# Tuning a nanobody against a DUF433 protein

The target is a bacterial DUF433 domain-containing protein, possibly just one domain of it. The site the nanobody faces is mostly helix, with an adjoining loop, and mixes leucines with charged and polar residues.

Target sequence: MEKISNKEDFIEYYKQVVTIDPETMSGTPVFPNSRVPIQALFDYLETESALKEFREDFPGVSKEKILEVLNLSSYLIHHAEELLNENPS

Starting nanobody (VHH): QVQLQESGGGLVQAGGSLKLSCTASGLTWIIVGLGWFRQIARKKREFVASIDLIDDDTNYLDSVKGRFIISRDDAKNTLYLQMNSLKPEDTAVYYCAAQTFLRVGNEPESYAYWGQGTQVTVSS

Folding the sequences together gives this model.
């Protein structure tokens, strides 16, 4: 996943990957256009076939959205300090 | 951690068949695709075939479509390439490769783990 150089662009990308609506499921993060919690994906990550099993059980969540969530999660871990410091670059 | 080992290469006459195997160890949900590449001499590695581990979708190099079949045995953690109607231009070292969710594509650069390769030679 390529580096996102400013906070505003990151927030816009984040909203394309994760939907949080306080009036839906008490603000639980979900995949876009769905009621499938992001946490459900992470609950599946135990076996080598986890992504295939998740896809089979939640066919309304596309392969592309699964990969986007995984990559966003990795990005956040690798760039958390930079993002929290909020310096425009 | 991820280790890939090819086998099944050899010498075969044109029009013949060979089945390559790749045994894999250390696979986790991080690995989202497996593929076969080939390399002639010192040329760039060329994509041959891939299988997506999320939905089992397959992709093939146009020149091998209909002749080569990629498949996987989940129980044995083994990837296969059935090569039929072999031609002299299929002569190459064949590599098994694996990609993570961090970089997906059909380019060699999209694959993080590689086997040592197995030679396939097709005589005319």

Every structure and binding outcome here is computed, and none is measured. Residues are numbered sequentially along each chain, not by an antibody scheme. Each round tests a mutation against the baseline, the best design so far.

## 1. R103→V

Would R103→V be a step backward for this binder? No, the prediction is more like standing still. Position 103 lies in the binder's third variable loop, CDR3, and neither arginine nor valine keeps steady contact with the target, which probably explains the indifference. The baseline keeps R103.

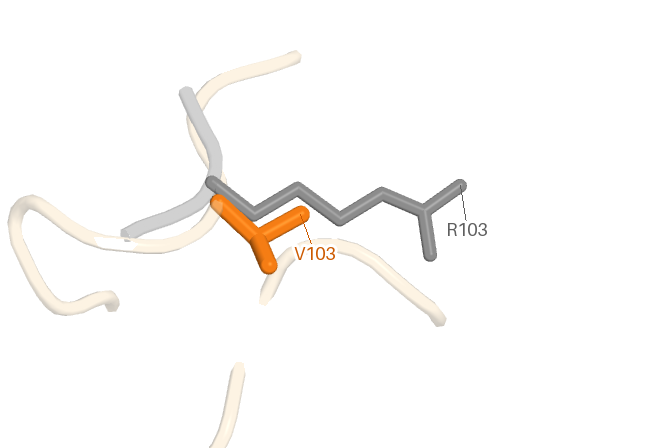
R103→V, with the old side chain gray and the new one orange; target residues, blue in other close-ups, are too distant to appear. Each close-up shows one of several predicted models, with close polar atoms joined by dashes; a bond that most other predictions lack is treated as absent in the text.

## 2. D55→L

How does D55→L compare with the baseline in affinity? It is predicted to fall far short. In CDR2, D55 rests against the target's K63 and forms a salt bridge with it, a pairing of opposite charges. Leucine has a similar shape but no charge, and the variant cannot be placed confidently on the target. D55 stays.

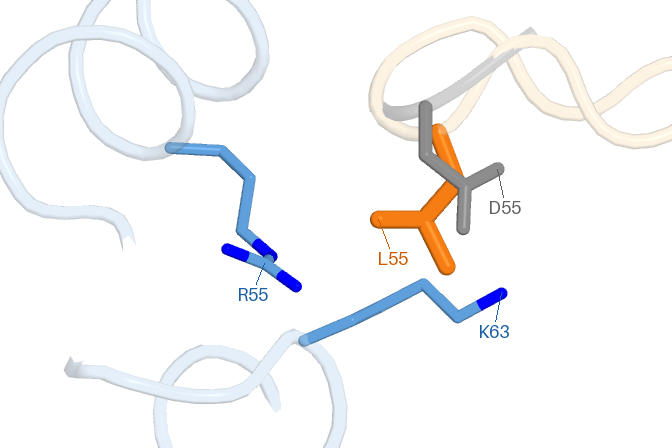
D55→L laid onto the baseline's pose, with target R55 and K63.

## 3. D52→N

Is binding lost with D52→N? Yes, predicted binding declines steeply. D52, also in CDR2, touches the same target lysine, K63, and forms its own salt bridge. Asparagine keeps the size and can still hydrogen-bond, yet no reliable pose emerges. That points to the missing charge, and the mutation is dropped.

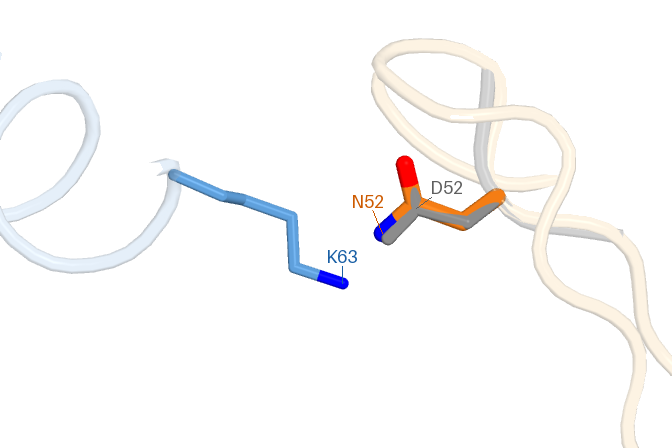
D52→N laid onto the baseline's pose, with target K63.

## 4. D52→S

Would D52→S set the binder back? Yes, modelled binding worsens greatly, and the pose becomes uncertain. Serine is small and polar but cannot replace the salt bridge to target K63. With asparagine faring similarly, polarity alone seems insufficient here, and D52 remains.

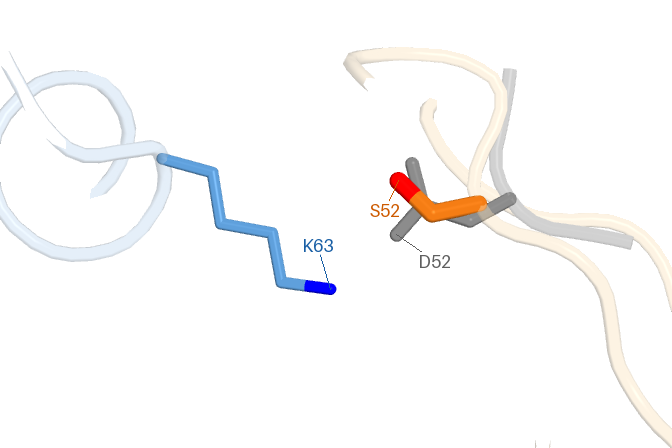
D52→S beside target K63.

## 5. I54→V

How does I54→V stand against the baseline? Its computed affinity falls far below it. From CDR2, I54 nestles against the target's L51 and L67, as well as R55 and K63, whose long side chains offer greasy surface beneath their charged tips. Valine is only one carbon smaller, but the variant finds no convincing pose, suggesting that the extra reach matters. I54 is retained.

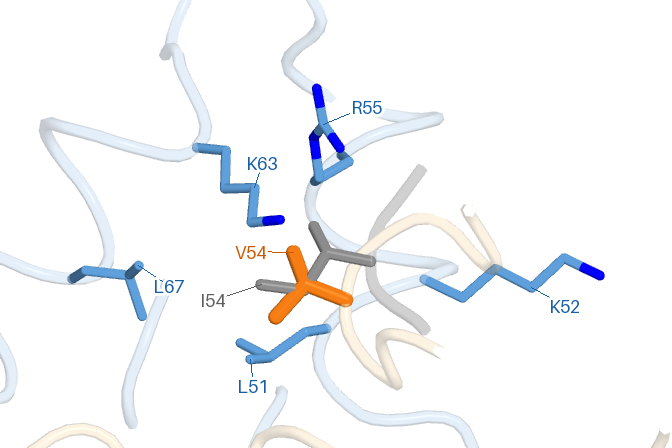
I54→V among target L51, K52, R55, K63 and L67.

## 6. F101→H

Is binding lost with F101→H? Yes, it is expected to decline sharply. F101 in CDR3 lies against target L70 and N71, with a backbone hydrogen bond to N71. Histidine leaves the binder's placement unresolved, perhaps because its smaller, more polar ring is a poor partner for leucine. F101 stays.

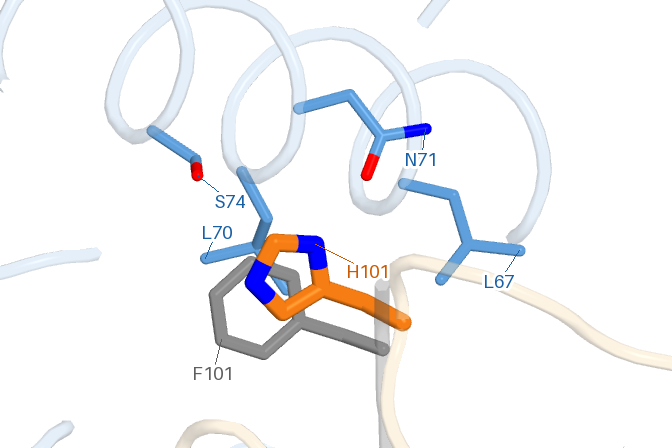
F101→H with target L67, L70, N71 and S74.

## 7. V104→L

Would V104→L be a step backward? Yes, predicted binding worsens. V104 in CDR3 has no lasting contact with the target, and the longer leucine only grazes the target's L67. So faint a contact does not explain the loss. The baseline keeps valine.

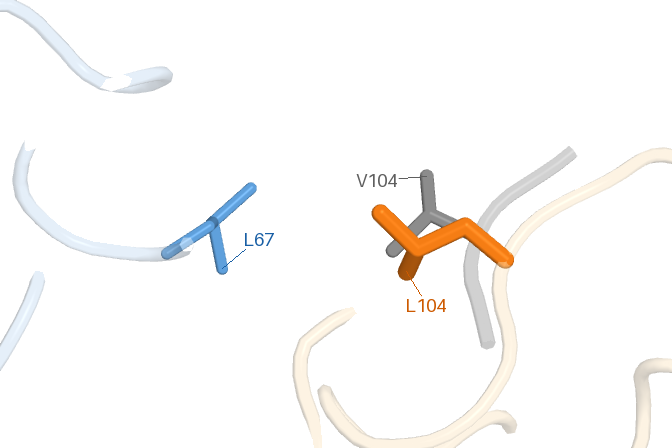
V104→L near target L67.

## 8. W29→F

How does W29→F compare with the baseline? The two are closely matched in predicted affinity. W29 in CDR1 leans on target L45 and L70, while the smaller phenylalanine keeps only L45. An aromatic ring against L45 may be enough, but with no clear gain, tryptophan carries forward.

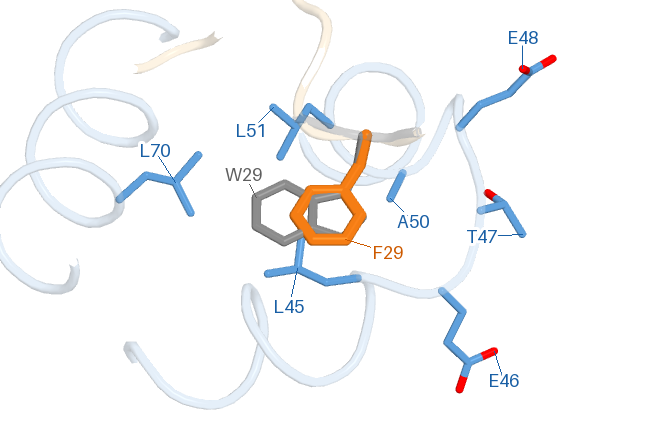
W29→F with nearby target residues, including L45, E48, L51 and L70.

## 9. D55→N

Does D55→N cost binding? Yes, modelled binding drops heavily, with no dependable pose. Asparagine nearly copies aspartate's outline but cannot form its salt bridge to target K63. Both a greasy and a polar replacement now fare badly, so charge is the likely requirement. The baseline is unchanged.

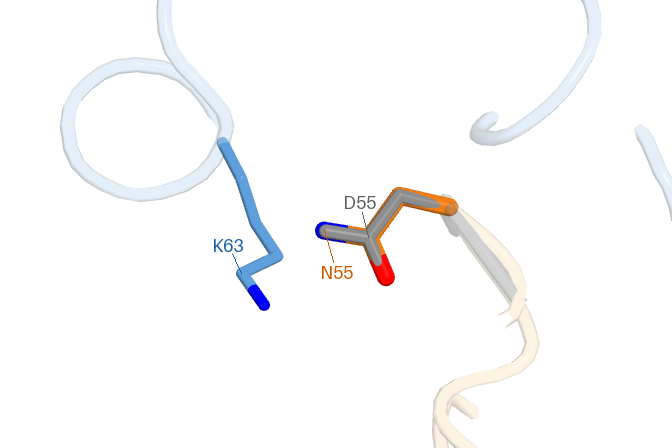
D55→N laid onto the baseline's pose, with target K63.

## 10. F101→L

Would F101→L be a setback? Yes, a large one in predicted binding. Leucine is hydrophobic too, yet the contacts with target L70 and N71 give way to an uncertain pose. Taken with histidine, this suggests the spot needs a side chain that is both broad and nonpolar. Phenylalanine remains.

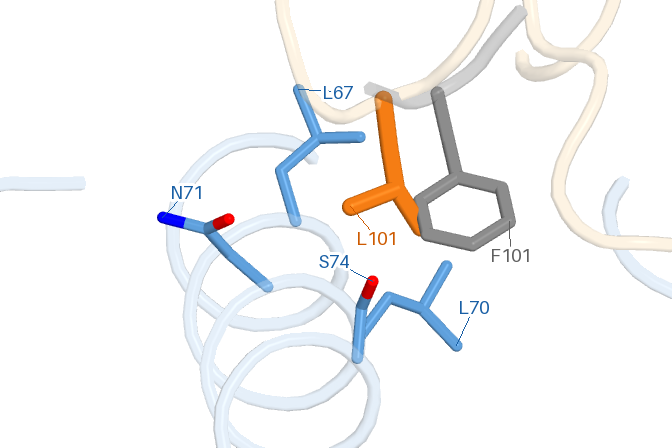
F101→L with target L67, L70, N71 and S74.

## 11. I54→E

Where does I54→E stand relative to the baseline? Far behind it in computed affinity, and without a trustworthy pose. Glutamate might seem a match for target R55 and K63, but isoleucine also covers L51 and L67. Pressing a charge against those leucines is probably costly. The mutation is discarded.

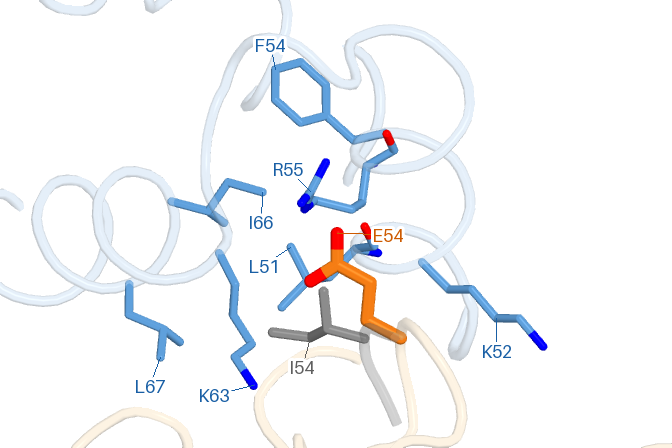
I54→E laid onto the baseline's pose, with target residues including L51, R55, K63 and L67.

## 12. I54→L

Is binding lost with I54→L? Yes, predicted binding falls sharply, and the complex has no clear arrangement. Leucine has the same atoms as isoleucine but branches one carbon farther from the backbone. The fit against target L51, R55, K63 and L67 therefore appears to depend on shape as well as greasiness. I54 stays.

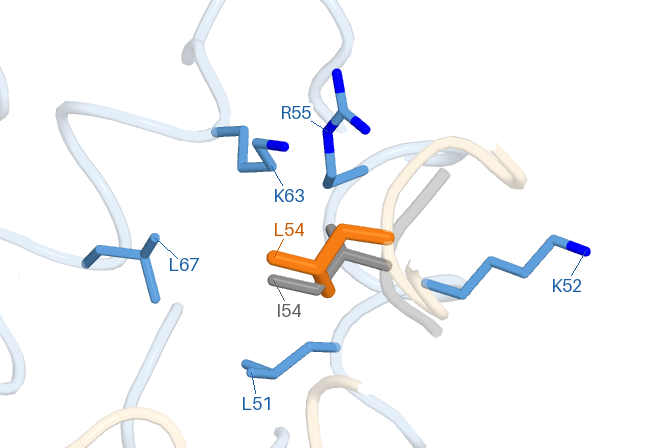
I54→L among target L51, K52, R55, K63 and L67.

## 13. I30→S

Would I30→S be a step backward? No, it is a predicted step forward. Neither isoleucine nor serine at this CDR1 position touches the target consistently, so contacts do not explain the gain. A small polar residue might suit the loop's shape or its exposure to water, though that is conjecture. I30→S joins the baseline.

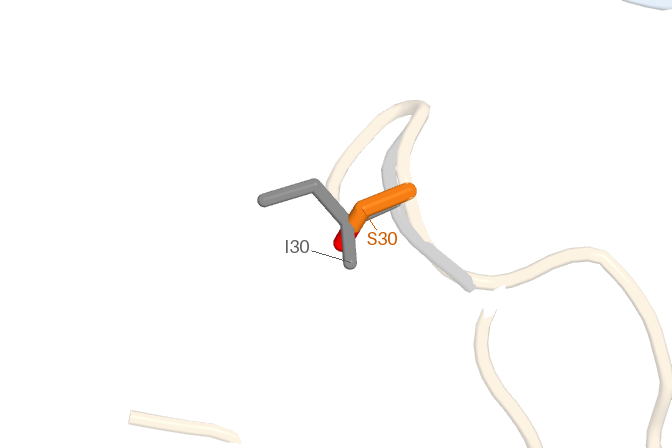
I30→S, with no target residue near enough to draw.

## 14. I54→V

With S30 in place, how does I54→V compare with the baseline? It falls short in predicted affinity, though less severely than in round 5. In this baseline, isoleucine contacts target L51, R55 and K63, while valine holds L51 and K63 but loses R55. The shorter side chain again seems to fill the site less well, and I54 is kept.

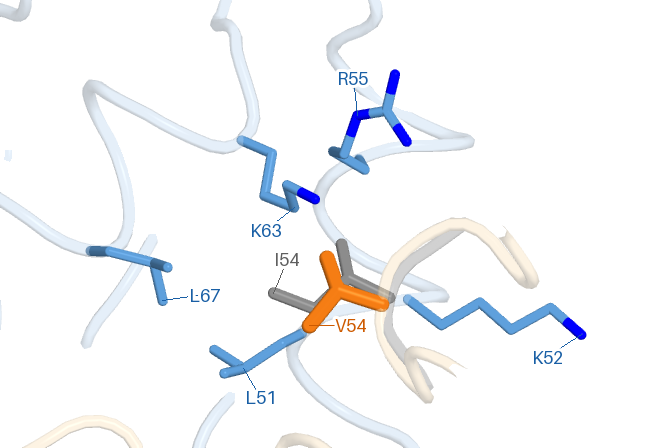
I54→V in the S30 design, with target L51, K52, R55, K63 and L67.

## 15. L27→Y

Does binding suffer with L27→Y? Yes, it is modelled to decline greatly. L27 in CDR1 sits against E48 in the target's loop, whereas the tyrosine variant has no well-defined placement. The larger, rigid ring may not fit where leucine does. L27 remains.

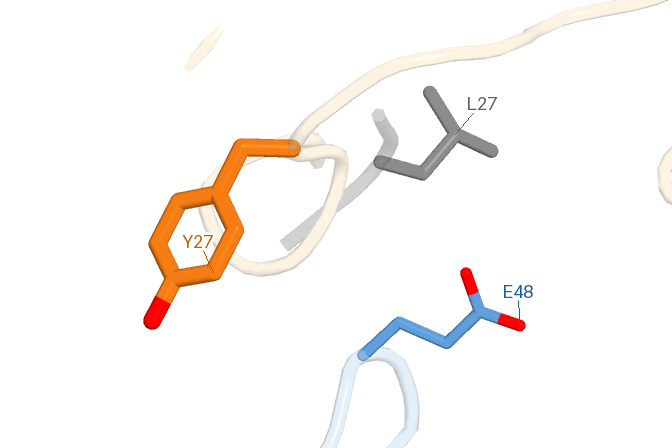
L27→Y laid onto the baseline's pose, with target E48.

## 16. T28→I

Would T28→I move the binder backward? Yes, predicted binding becomes far worse, and the pose is unreliable. T28 in CDR1 only brushes target E48, too little to account for such a loss. Isoleucine adds bulk and removes a hydroxyl, which could disturb the loop. The baseline keeps threonine.

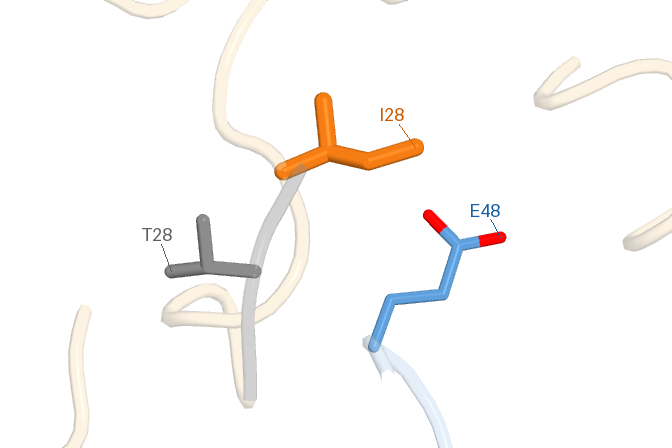
T28→I laid onto the baseline's pose, with target E48.

## 17. D55→E

How does D55→E compare with the baseline in affinity? It is predicted to outperform it. Aspartate pairs with target K63 alone, while glutamate lies against both R55 and K63 and forms salt bridges with them. The binder's D57 also gains a salt bridge to K63. Unlike leucine and asparagine, glutamate preserves the negative charge, and its extra carbon probably supplies the reach to R55. The mutation is kept.

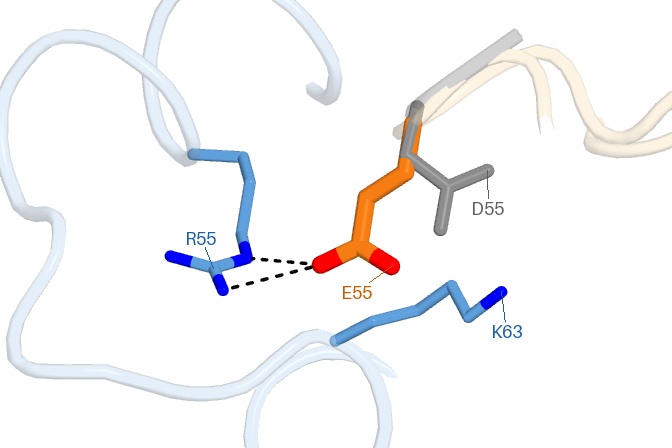
D55→E with target R55 and K63.

## What this target wants from a binder

The best design carries I30→S + D55→E. It is predicted to bind far better than the starting nanobody, with moderate confidence in the modelled interface.

Final sequence: QVQLQESGGGLVQAGGSLKLSCTASGLTWSIVGLGWFRQIARKKREFVASIDLIEDDTNYLDSVKGRFIISRDDAKNTLYLQMNSLKPEDTAVYYCAAQTFLRVGNEPESYAYWGQGTQVTVSS

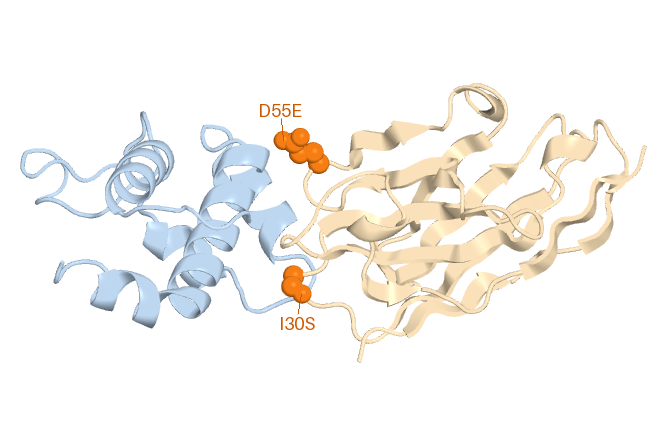
The final complex, with the target pale blue, the binder pale orange, and the side chains from I30→S + D55→E as orange spheres.

The predictions favor an acidic CDR2 facing the target's basic residues. The binder's D52, E55 and D57 gather around target K63, and E55 also reaches target R55. Nearby, the binder's D56 and framework D74 pair with target K52, although framework R72 brings a like charge close to that lysine. Of these binder positions, only 52 and 55 are tested: both appear to need a negative charge, with glutamate preferred at 55.

They also favor closely fitted hydrophobic side chains. Isoleucine at binder position 54 suits the surface around target L51 and L67, and phenylalanine at 101 suits target L70 and N71. In CDR1, the preference is for leucine at 27 against target E48, threonine at 28 and serine at 30. Position 29 accepts tryptophan or phenylalanine against target L45, and CDR3 position 103 tolerates arginine or valine.

The changes to avoid, by these predictions, are neutralizing 52 or 55, shortening, rebranching or charging 54, and trading F101 for histidine or leucine. The bulkier replacements tried at 27, 28 and 104 also lower predicted binding, so even a position with little target contact may not be free to change.